# Questions and answers on a nanobody's computed interface with a cofactor-biosynthesis domain

What is the target? It is a dinitrogenase iron-molybdenum cofactor biosynthesis domain-containing protein from Bacteroidota, and the sequence used may be a single domain of it.

Target sequence: MMKKIAIPTDNNVSISDNFGKARWFKIISVEENHLETLDYIENKTHAYDPESRQSYEAIMSALKDCEVIITRNMGKGIQEELQSVNKKVIFTKEIQMDAAVDSFIRGSQTKK

What does the site look like? It combines strand residues (the target's W24, K26, L35, E36, T37, L38, D39 and Y40) with loop residues (the target's D10, N11, N12, V13 and R23). Two aromatic rings, W24 and Y40, lie among polar groups and charges of both signs.

What is the binder? It is a nanobody of 112 residues, numbered here sequentially along the chain.

Starting design: EVQLVESGGGLVQAGGSLRLSCVASGITKKRLVLAWYRQPPGNERDWVATIIYDEGDYADSVKGRFTVSRDNAKNTLYLQMNSLEPEDTATYYCWDDNNRIWGQGTLVTVSS

Structure prediction before any mutation:
Amino acid sequence: MMKKIAIPTDNNVSISDNFGKARWFKIISVEENHLETLDYIENKTHAYDPESRQSYEAIMSALKDCEVIITRNMGKGIQEELQSVNKKVIFTKEIQMDAAVDSFIRGSQTKK
Amino acid sequence: EVQLVESGGGLVQAGGSLRLSCVASGITKKRLVLAWYRQPPGNERDWVATIIYDEGDYADSVKGRFTVSRDNAKNTLYLQMNSLEPEDTATYYCWDDNNRIWGQGTLVTVSS
């Protein structure tokens, strides 16, 4: 079964430190041991108040097919919206995109 | 099989300009995200610029001097480098994020 994962970024190098203001959501799929970049979806919340219904709706629409979000931080309102539809939010301390993705794929399986 | 070939490197005086090209062949996947990296002599490979669709983002050290662009009809990624400094001396590599492949590199030497 394919899992689709969303990651906020401006440049595909680092994970945005502000989920709501990232320019892009990078969409990747993980199926067993396969990682594939599927798309980059523009985050259109720039035109809205980050706590507005319109911002939440834009984010929910952009991520409707994703099961998992990996982010450095996230506002409580949008986190609750995502969790209400069974999306999993994973908080990472990694700043670099490649490190965060590697850590997620390997998880605790490769501690040494 | 996807291959990337960089060209346009060479010796240039400080203050000069160069335009790098990266031509792709054997394309089998969408090319949504392309990037330039550079490896100064004796140093690690550093991110320079990323283009997502047609939107560019840049490392702080090159903002305002370098411009990334693409011509999708020619499967070519460009890096316009202006106001070159000796610190820009490096081997420049293109990266195709969707196909997950590096080019072989082109050397840029900036003399004082």

How does it sit on the target? In the starting model, binder residues L32 and V33 in CDR1 lie against the target's Y40. In CDR2, T50 and D57 meet the target's N11, I52 and Y53 cover W24 and Y40, and E55 pairs with R23. In CDR3, D97 reaches N12, K26 and Y40. Framework residue W47 rests on N11 and V13.

How far can the answers be trusted? Structures and outcomes alike are computed: each change in binding is a prediction that no measurement has confirmed.

Each trial changes the reference, meaning the best design so far, which at first is the starting design. A replacement is carried forward only if the trial yields a new reference.

## Trial 1: Y53V

What happens when the CDR2 tyrosine becomes valine? In the reference, binder Y53 packs against the target's W24 and Y40 and hydrogen-bonds to the target's D39.

Result: Predicted affinity is lower, so the reference keeps Y53. The model gives V53 no position that can be trusted, so its contacts cannot be read. A likely reason is that valine has neither an aromatic ring to lay on W24 and Y40 nor a polar group to offer D39.

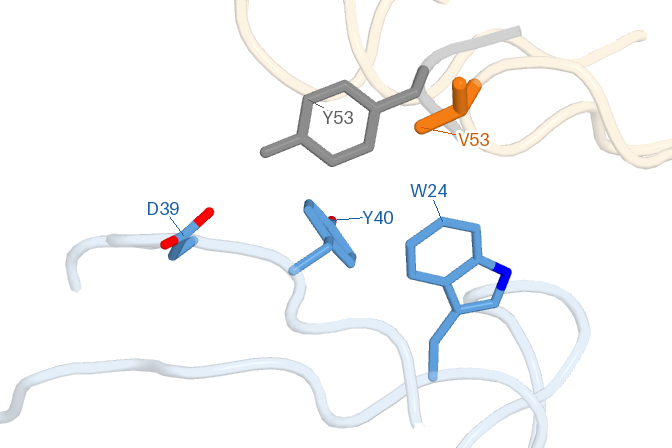
Y53V, with the old side chain in gray, the new one in orange and the target's W24, D39 and Y40 in blue. The close-ups each come from a single predicted structure, whose polar contacts are dashed; a bond that most other predictions lack is treated as absent in the text.

## Trial 2: T50I

Can isoleucine stand in for threonine at position 50? Binder T50, in CDR2, packs on the target's N11, and its side chain hydrogen-bonds to that residue's backbone.

Result: The modelled interaction gets weaker, and T50 stays. I50 is not placed reliably. Isoleucine is similarly branched but has no hydroxyl, so the loss of the hydrogen bond to N11 probably matters.

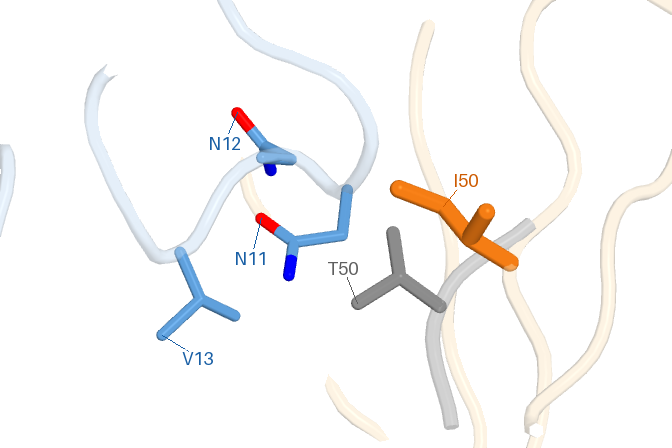
T50I beside the target's N11, N12 and V13.

## Trial 3: Y53I

Does a larger aliphatic side chain than valine suit position 53? The reference still has Y53, packed on the target's W24 and Y40 and hydrogen-bonded to D39.

Result: It does not, according to the prediction: affinity is again lower and the reference is unchanged. The pose of I53 is uncertain. Isoleucine adds bulk over valine but still lacks both ring and hydroxyl, which may be why it fares no better than the reference.

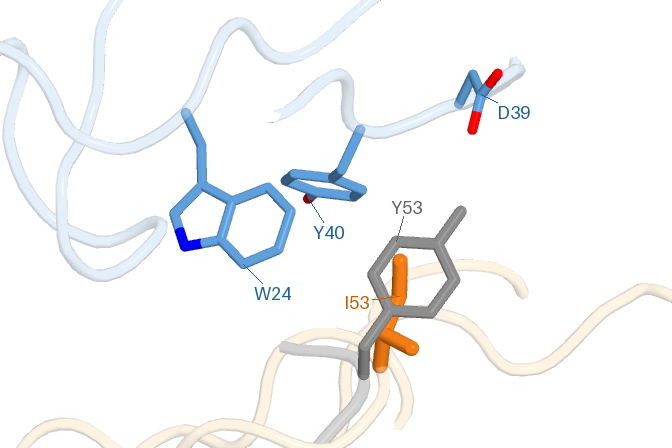
Y53I beside the target's W24, D39 and Y40.

## Trial 4: I52M

What if isoleucine 52 gives way to methionine, another hydrophobic residue? Binder I52, in CDR2, packs on the target's N11, W24 and Y40.

Result: The modelled interaction becomes weaker, and I52 remains. M52 has no dependable placement. Methionine is longer and more flexible than isoleucine, so it may fill this spot less neatly.

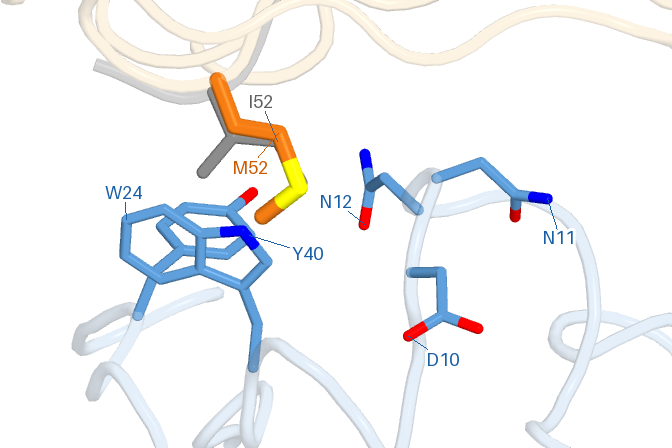
I52M beside the target's D10, N11, N12, W24 and Y40.

## Trial 5: I52Y

Would an aromatic side chain do better at the same position? I52 is still the reference residue, touching the target's N11, W24 and Y40.

Result: Predicted affinity is much lower, and the replacement is dropped. Y52 cannot be placed with confidence. Tyrosine is considerably larger than isoleucine, and a plausible inference is that the site has no room for the extra bulk, even with aromatic neighbors.

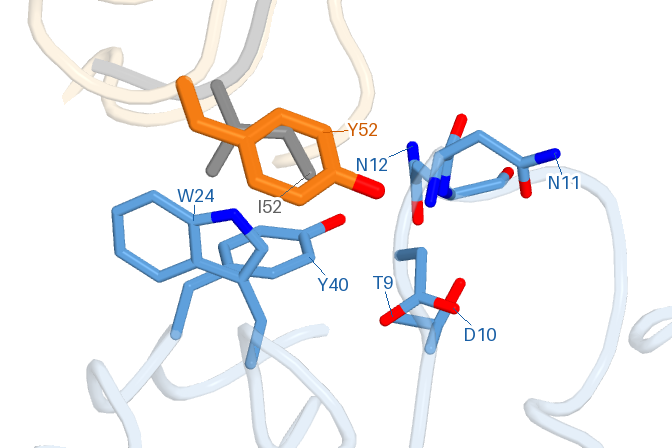
I52Y beside the target's T9, D10, N11, N12, W24 and Y40.

## Trial 6: N98M

What does methionine do at position 98? Binder N98, in CDR3, makes only slight contact with the target's T37.

Result: The modelled interaction gets stronger, and the design with M98 becomes the reference. M98 now packs properly against the target's T37. Methionine's longer, less polar side chain probably covers more of that surface than asparagine could.

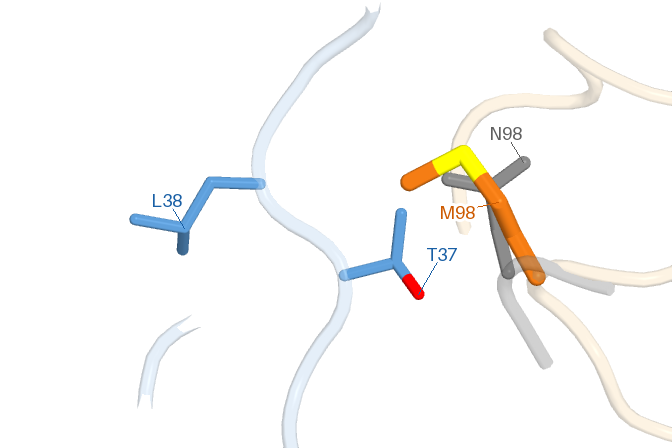
N98M beside the target's T37 and L38.

## Trial 7: Y53W

Can tryptophan, a bigger aromatic residue, replace Y53? In the reference, Y53 packs on the target's W24 and Y40 and hydrogen-bonds to D39.

Result: Predicted affinity drops, and Y53 is kept. W53 still packs on the target's W24, but the contact with Y40 and the hydrogen bond to D39 are gone. This suggests that an aromatic ring alone is not enough here.

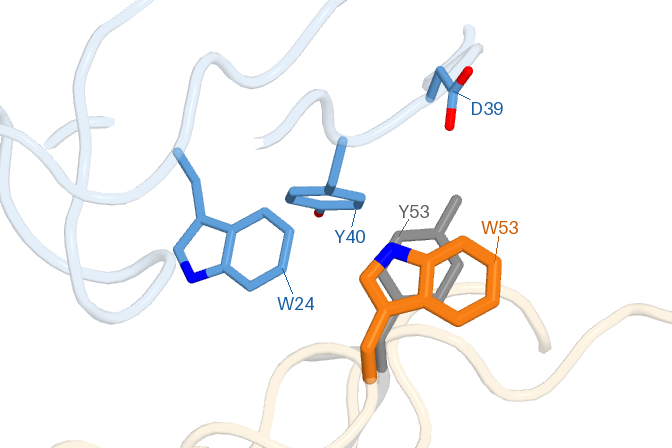
Y53W beside the target's W24, D39 and Y40.

## Trial 8: Y53I, D57P and D97T

What follows from three replacements at once? Binder Y53 touches the target's W24 and Y40 and hydrogen-bonds to D39. D57, in CDR2, packs on the target's D10 and N11 and hydrogen-bonds to N11, though its negative charge lies close to that of D10. D97, in CDR3, hydrogen-bonds to the target's N12 and Y40.

Result: The modelled interaction is far weaker, and none of the three is carried forward. No new side chain is confidently placed. Y53I alone already lowered predicted affinity, but the shares of D57P and D97T cannot be separated. Losing several polar contacts together is a likely contributor.

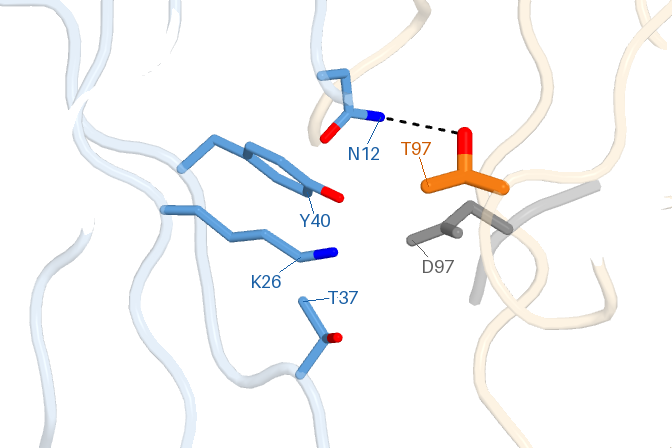
D97T beside the target's N12, K26, T37 and Y40.

## Trial 9: L32H

How does histidine compare with leucine at position 32? Binder L32, in CDR1, packs on the target's Y40.

Result: Predicted affinity is lower, and L32 stays. H32 only grazes the target's D39 and no longer packs on Y40. Elsewhere, M98 gains packing on Y40 while D57 loses its packing on D10. Histidine is more polar than leucine, which may make it a poorer partner for the ring of Y40.

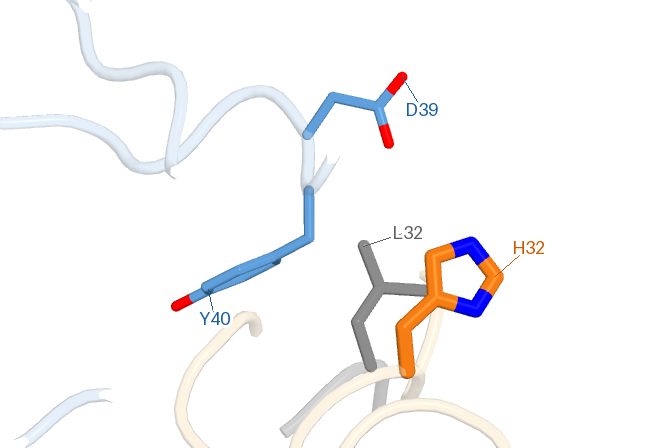
L32H beside the target's D39 and Y40.

## Trial 10: Y53F, E55Q and D57T

What if three CDR2 residues lose a hydroxyl or a charge together? Binder Y53 packs on the target's W24 and Y40 and hydrogen-bonds to D39. E55 forms a salt bridge with the target's R23 and packs on W24. D57 packs on the target's D10 and N11 and hydrogen-bonds to N11, with its charge near that of D10.

Result: The modelled interaction weakens, and the reference stands. F53 keeps only the packing on W24, Q55 swaps the salt bridge for a hydrogen bond to R23, and T57 has only faint contact with D10 and N11. The overall thinning of contacts fits the outcome, but this trial cannot say which replacement is responsible.

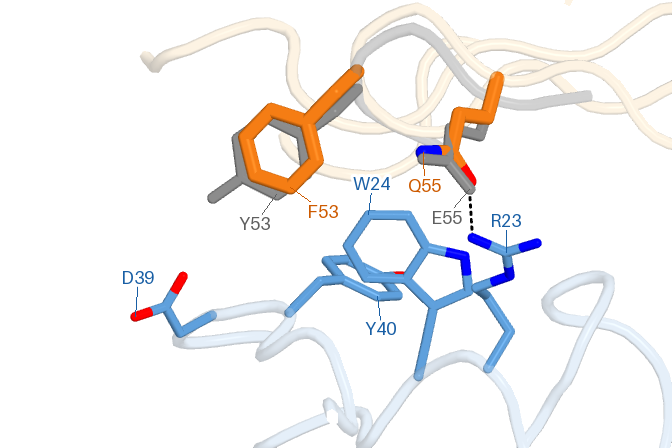
Y53F and E55Q beside the target's R23, W24, D39 and Y40.

## Trial 11: Y53F

What does removing the tyrosine hydroxyl do by itself? Y53 in the reference packs on the target's W24 and Y40 and hydrogen-bonds to D39.

Result: Predicted affinity is far lower, and Y53 is retained. F53 has no trustworthy pose. Phenylalanine keeps the ring and lacks only the hydroxyl, so the hydrogen bond to D39 is probably important. Why the loss is larger here than when F53 came with two other replacements is not explained by the contacts.

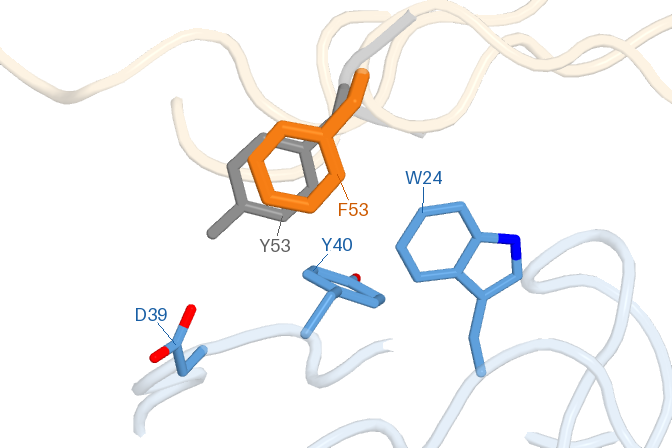
Y53F beside the target's W24, D39 and Y40.

## Trial 12: D97H

Can histidine take the place of aspartate 97? Binder D97 hydrogen-bonds to the target's N12 and Y40.

Result: Predicted affinity is higher, and the design with H97 becomes the reference, alongside M98. Yet H97 makes only light contact with the target's N12, K26, T37 and Y40, and the old hydrogen bonds are absent. These contacts do not explain the gain.

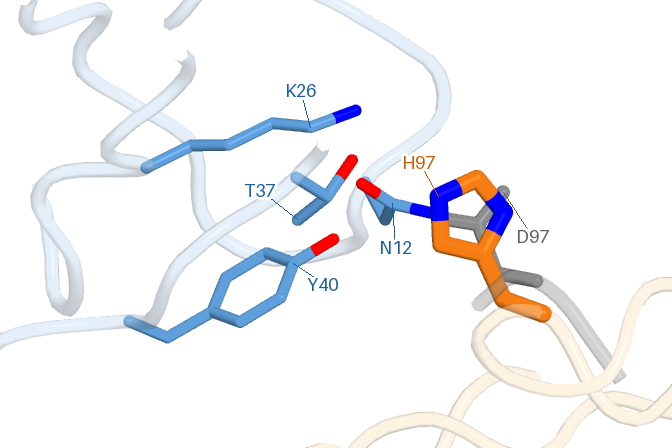
D97H beside the target's N12, K26, T37 and Y40.

## Trial 13: L32I, V33A and D57N

What do two CDR1 replacements and one in CDR2 do together? In the reference, binder L32 lightly touches the target's D39 and Y40, and V33 packs on N12 and Y40. D57 packs on the target's D10 and N11 and hydrogen-bonds to N11, with its charge close to that of D10.

Result: The modelled interaction gets stronger, and all three replacements enter the reference. I32 now packs on the target's D39 and Y40, A33 packs on Y40 only, and N57 packs on N11. Elsewhere, binder K29 gains a salt bridge with the target's E36 and H97 packs on K26, while I52 loses its packing on N11 and E55 its packing on W24. Removing a negative charge near D10 may help, but the trial does not isolate any of the three.

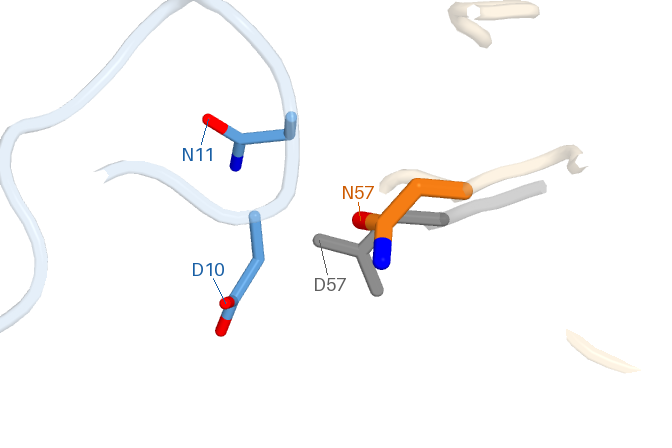
D57N beside the target's D10 and N11.

## Trial 14: E55Q

Does position 55 need its charge? Binder E55 packs on the target's R23 and forms a salt bridge with it.

Result: Predicted affinity is about the same, and the reference keeps E55. Q55 packs on the target's W24 in place of the contacts with R23. Contact with the ring may make up for the lost charge pairing.

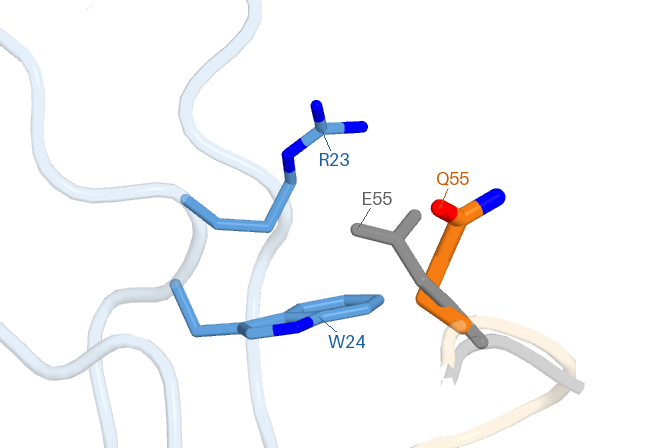
E55Q beside the target's R23 and W24.

## Trial 15: A33N, T50I and E55G

How does the reference respond to changes at positions 33, 50 and 55 together? Binder A33 packs on the target's Y40. T50 packs on N11 and hydrogen-bonds to its backbone, and E55 packs on and forms a salt bridge with R23.

Result: The modelled interaction becomes far weaker, and all three replacements are discarded. None of the new residues has a reliable pose. T50I lowered predicted affinity on its own in an earlier reference, so it may contribute again, but the effects of A33N and E55G remain unseparated.

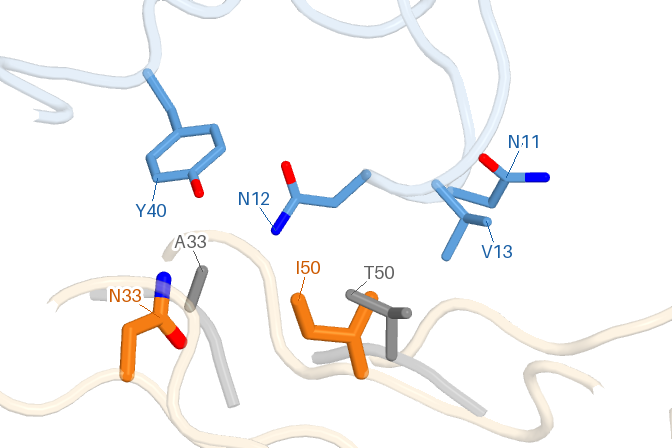
T50I and A33N beside the target's N11, N12, V13 and Y40.

## Trial 16: T50K

Could a long, positively charged side chain work at position 50? Binder T50 packs on the target's N11 and hydrogen-bonds to its backbone.

Result: Predicted affinity is far lower, and T50 stays. K50 is not confidently placed. Lysine is much longer than threonine and carries a charge, so it probably fits poorly where a small side chain sits against N11.

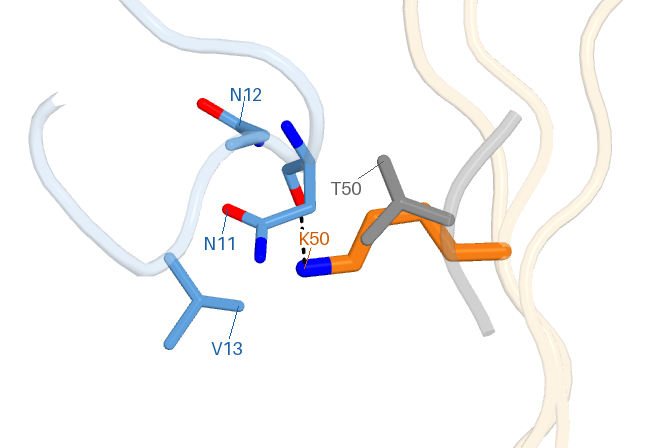
T50K beside the target's N11, N12 and V13.

## Which design is best overall?

It is the reference set in trial 13, which carries L32I, V33A, D57N, D97H and N98M. Its predicted affinity is far higher than that of the starting design, though the modelled interface earns only moderate confidence.

Final design: EVQLVESGGGLVQAGGSLRLSCVASGITKKRIALAWYRQPPGNERDWVATIIYDEGNYADSVKGRFTVSRDNAKNTLYLQMNSLEPEDTATYYCWDHMNRIWGQGTLVTVSS

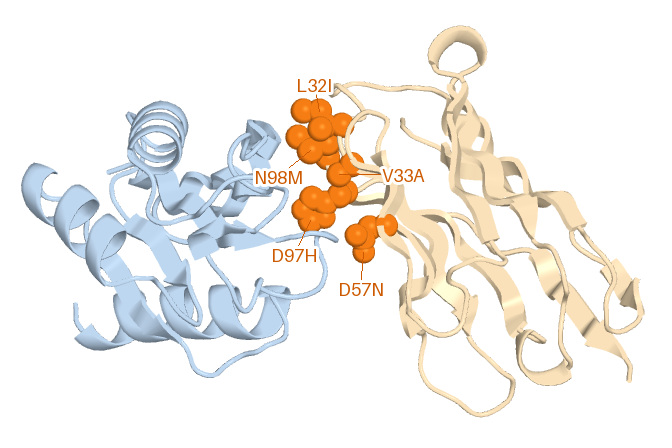
The whole final complex, with the target in pale blue, the binder in pale orange and the side chains that differ from the start as orange spheres.

## What does this target want from a binder?

Which positions carry the interface? The predictions lean most clearly on CDR2. Position 53 favors tyrosine, which offers the target's W24 a ring and D39 a hydrogen bond. Valine, isoleucine, tryptophan and phenylalanine all do worse alone. Position 50 favors threonine, small and able to hydrogen-bond to the backbone of N11; isoleucine and lysine both lower predicted affinity. Position 52 favors isoleucine against W24 and Y40, over both methionine and the bulkier tyrosine.

What suits the edges? At position 98, methionine against the target's T37 is favored over asparagine. At position 97, histidine is favored over aspartate, for reasons the contacts leave open; in the final model it hydrogen-bonds to and packs on K26 and T37. Position 32 favors a hydrophobic residue over histidine. Isoleucine 32, alanine 33 and asparagine 57 are favored only as a group. At position 55, glutamate and glutamine look equivalent in the final design.

What is best avoided? The predictions disfavor giving up the tyrosine hydroxyl at 53, the threonine at 50 or the isoleucine at 52. A negative charge at 57, near the target's D10, is a more tentative concern, because D57 was never replaced on its own.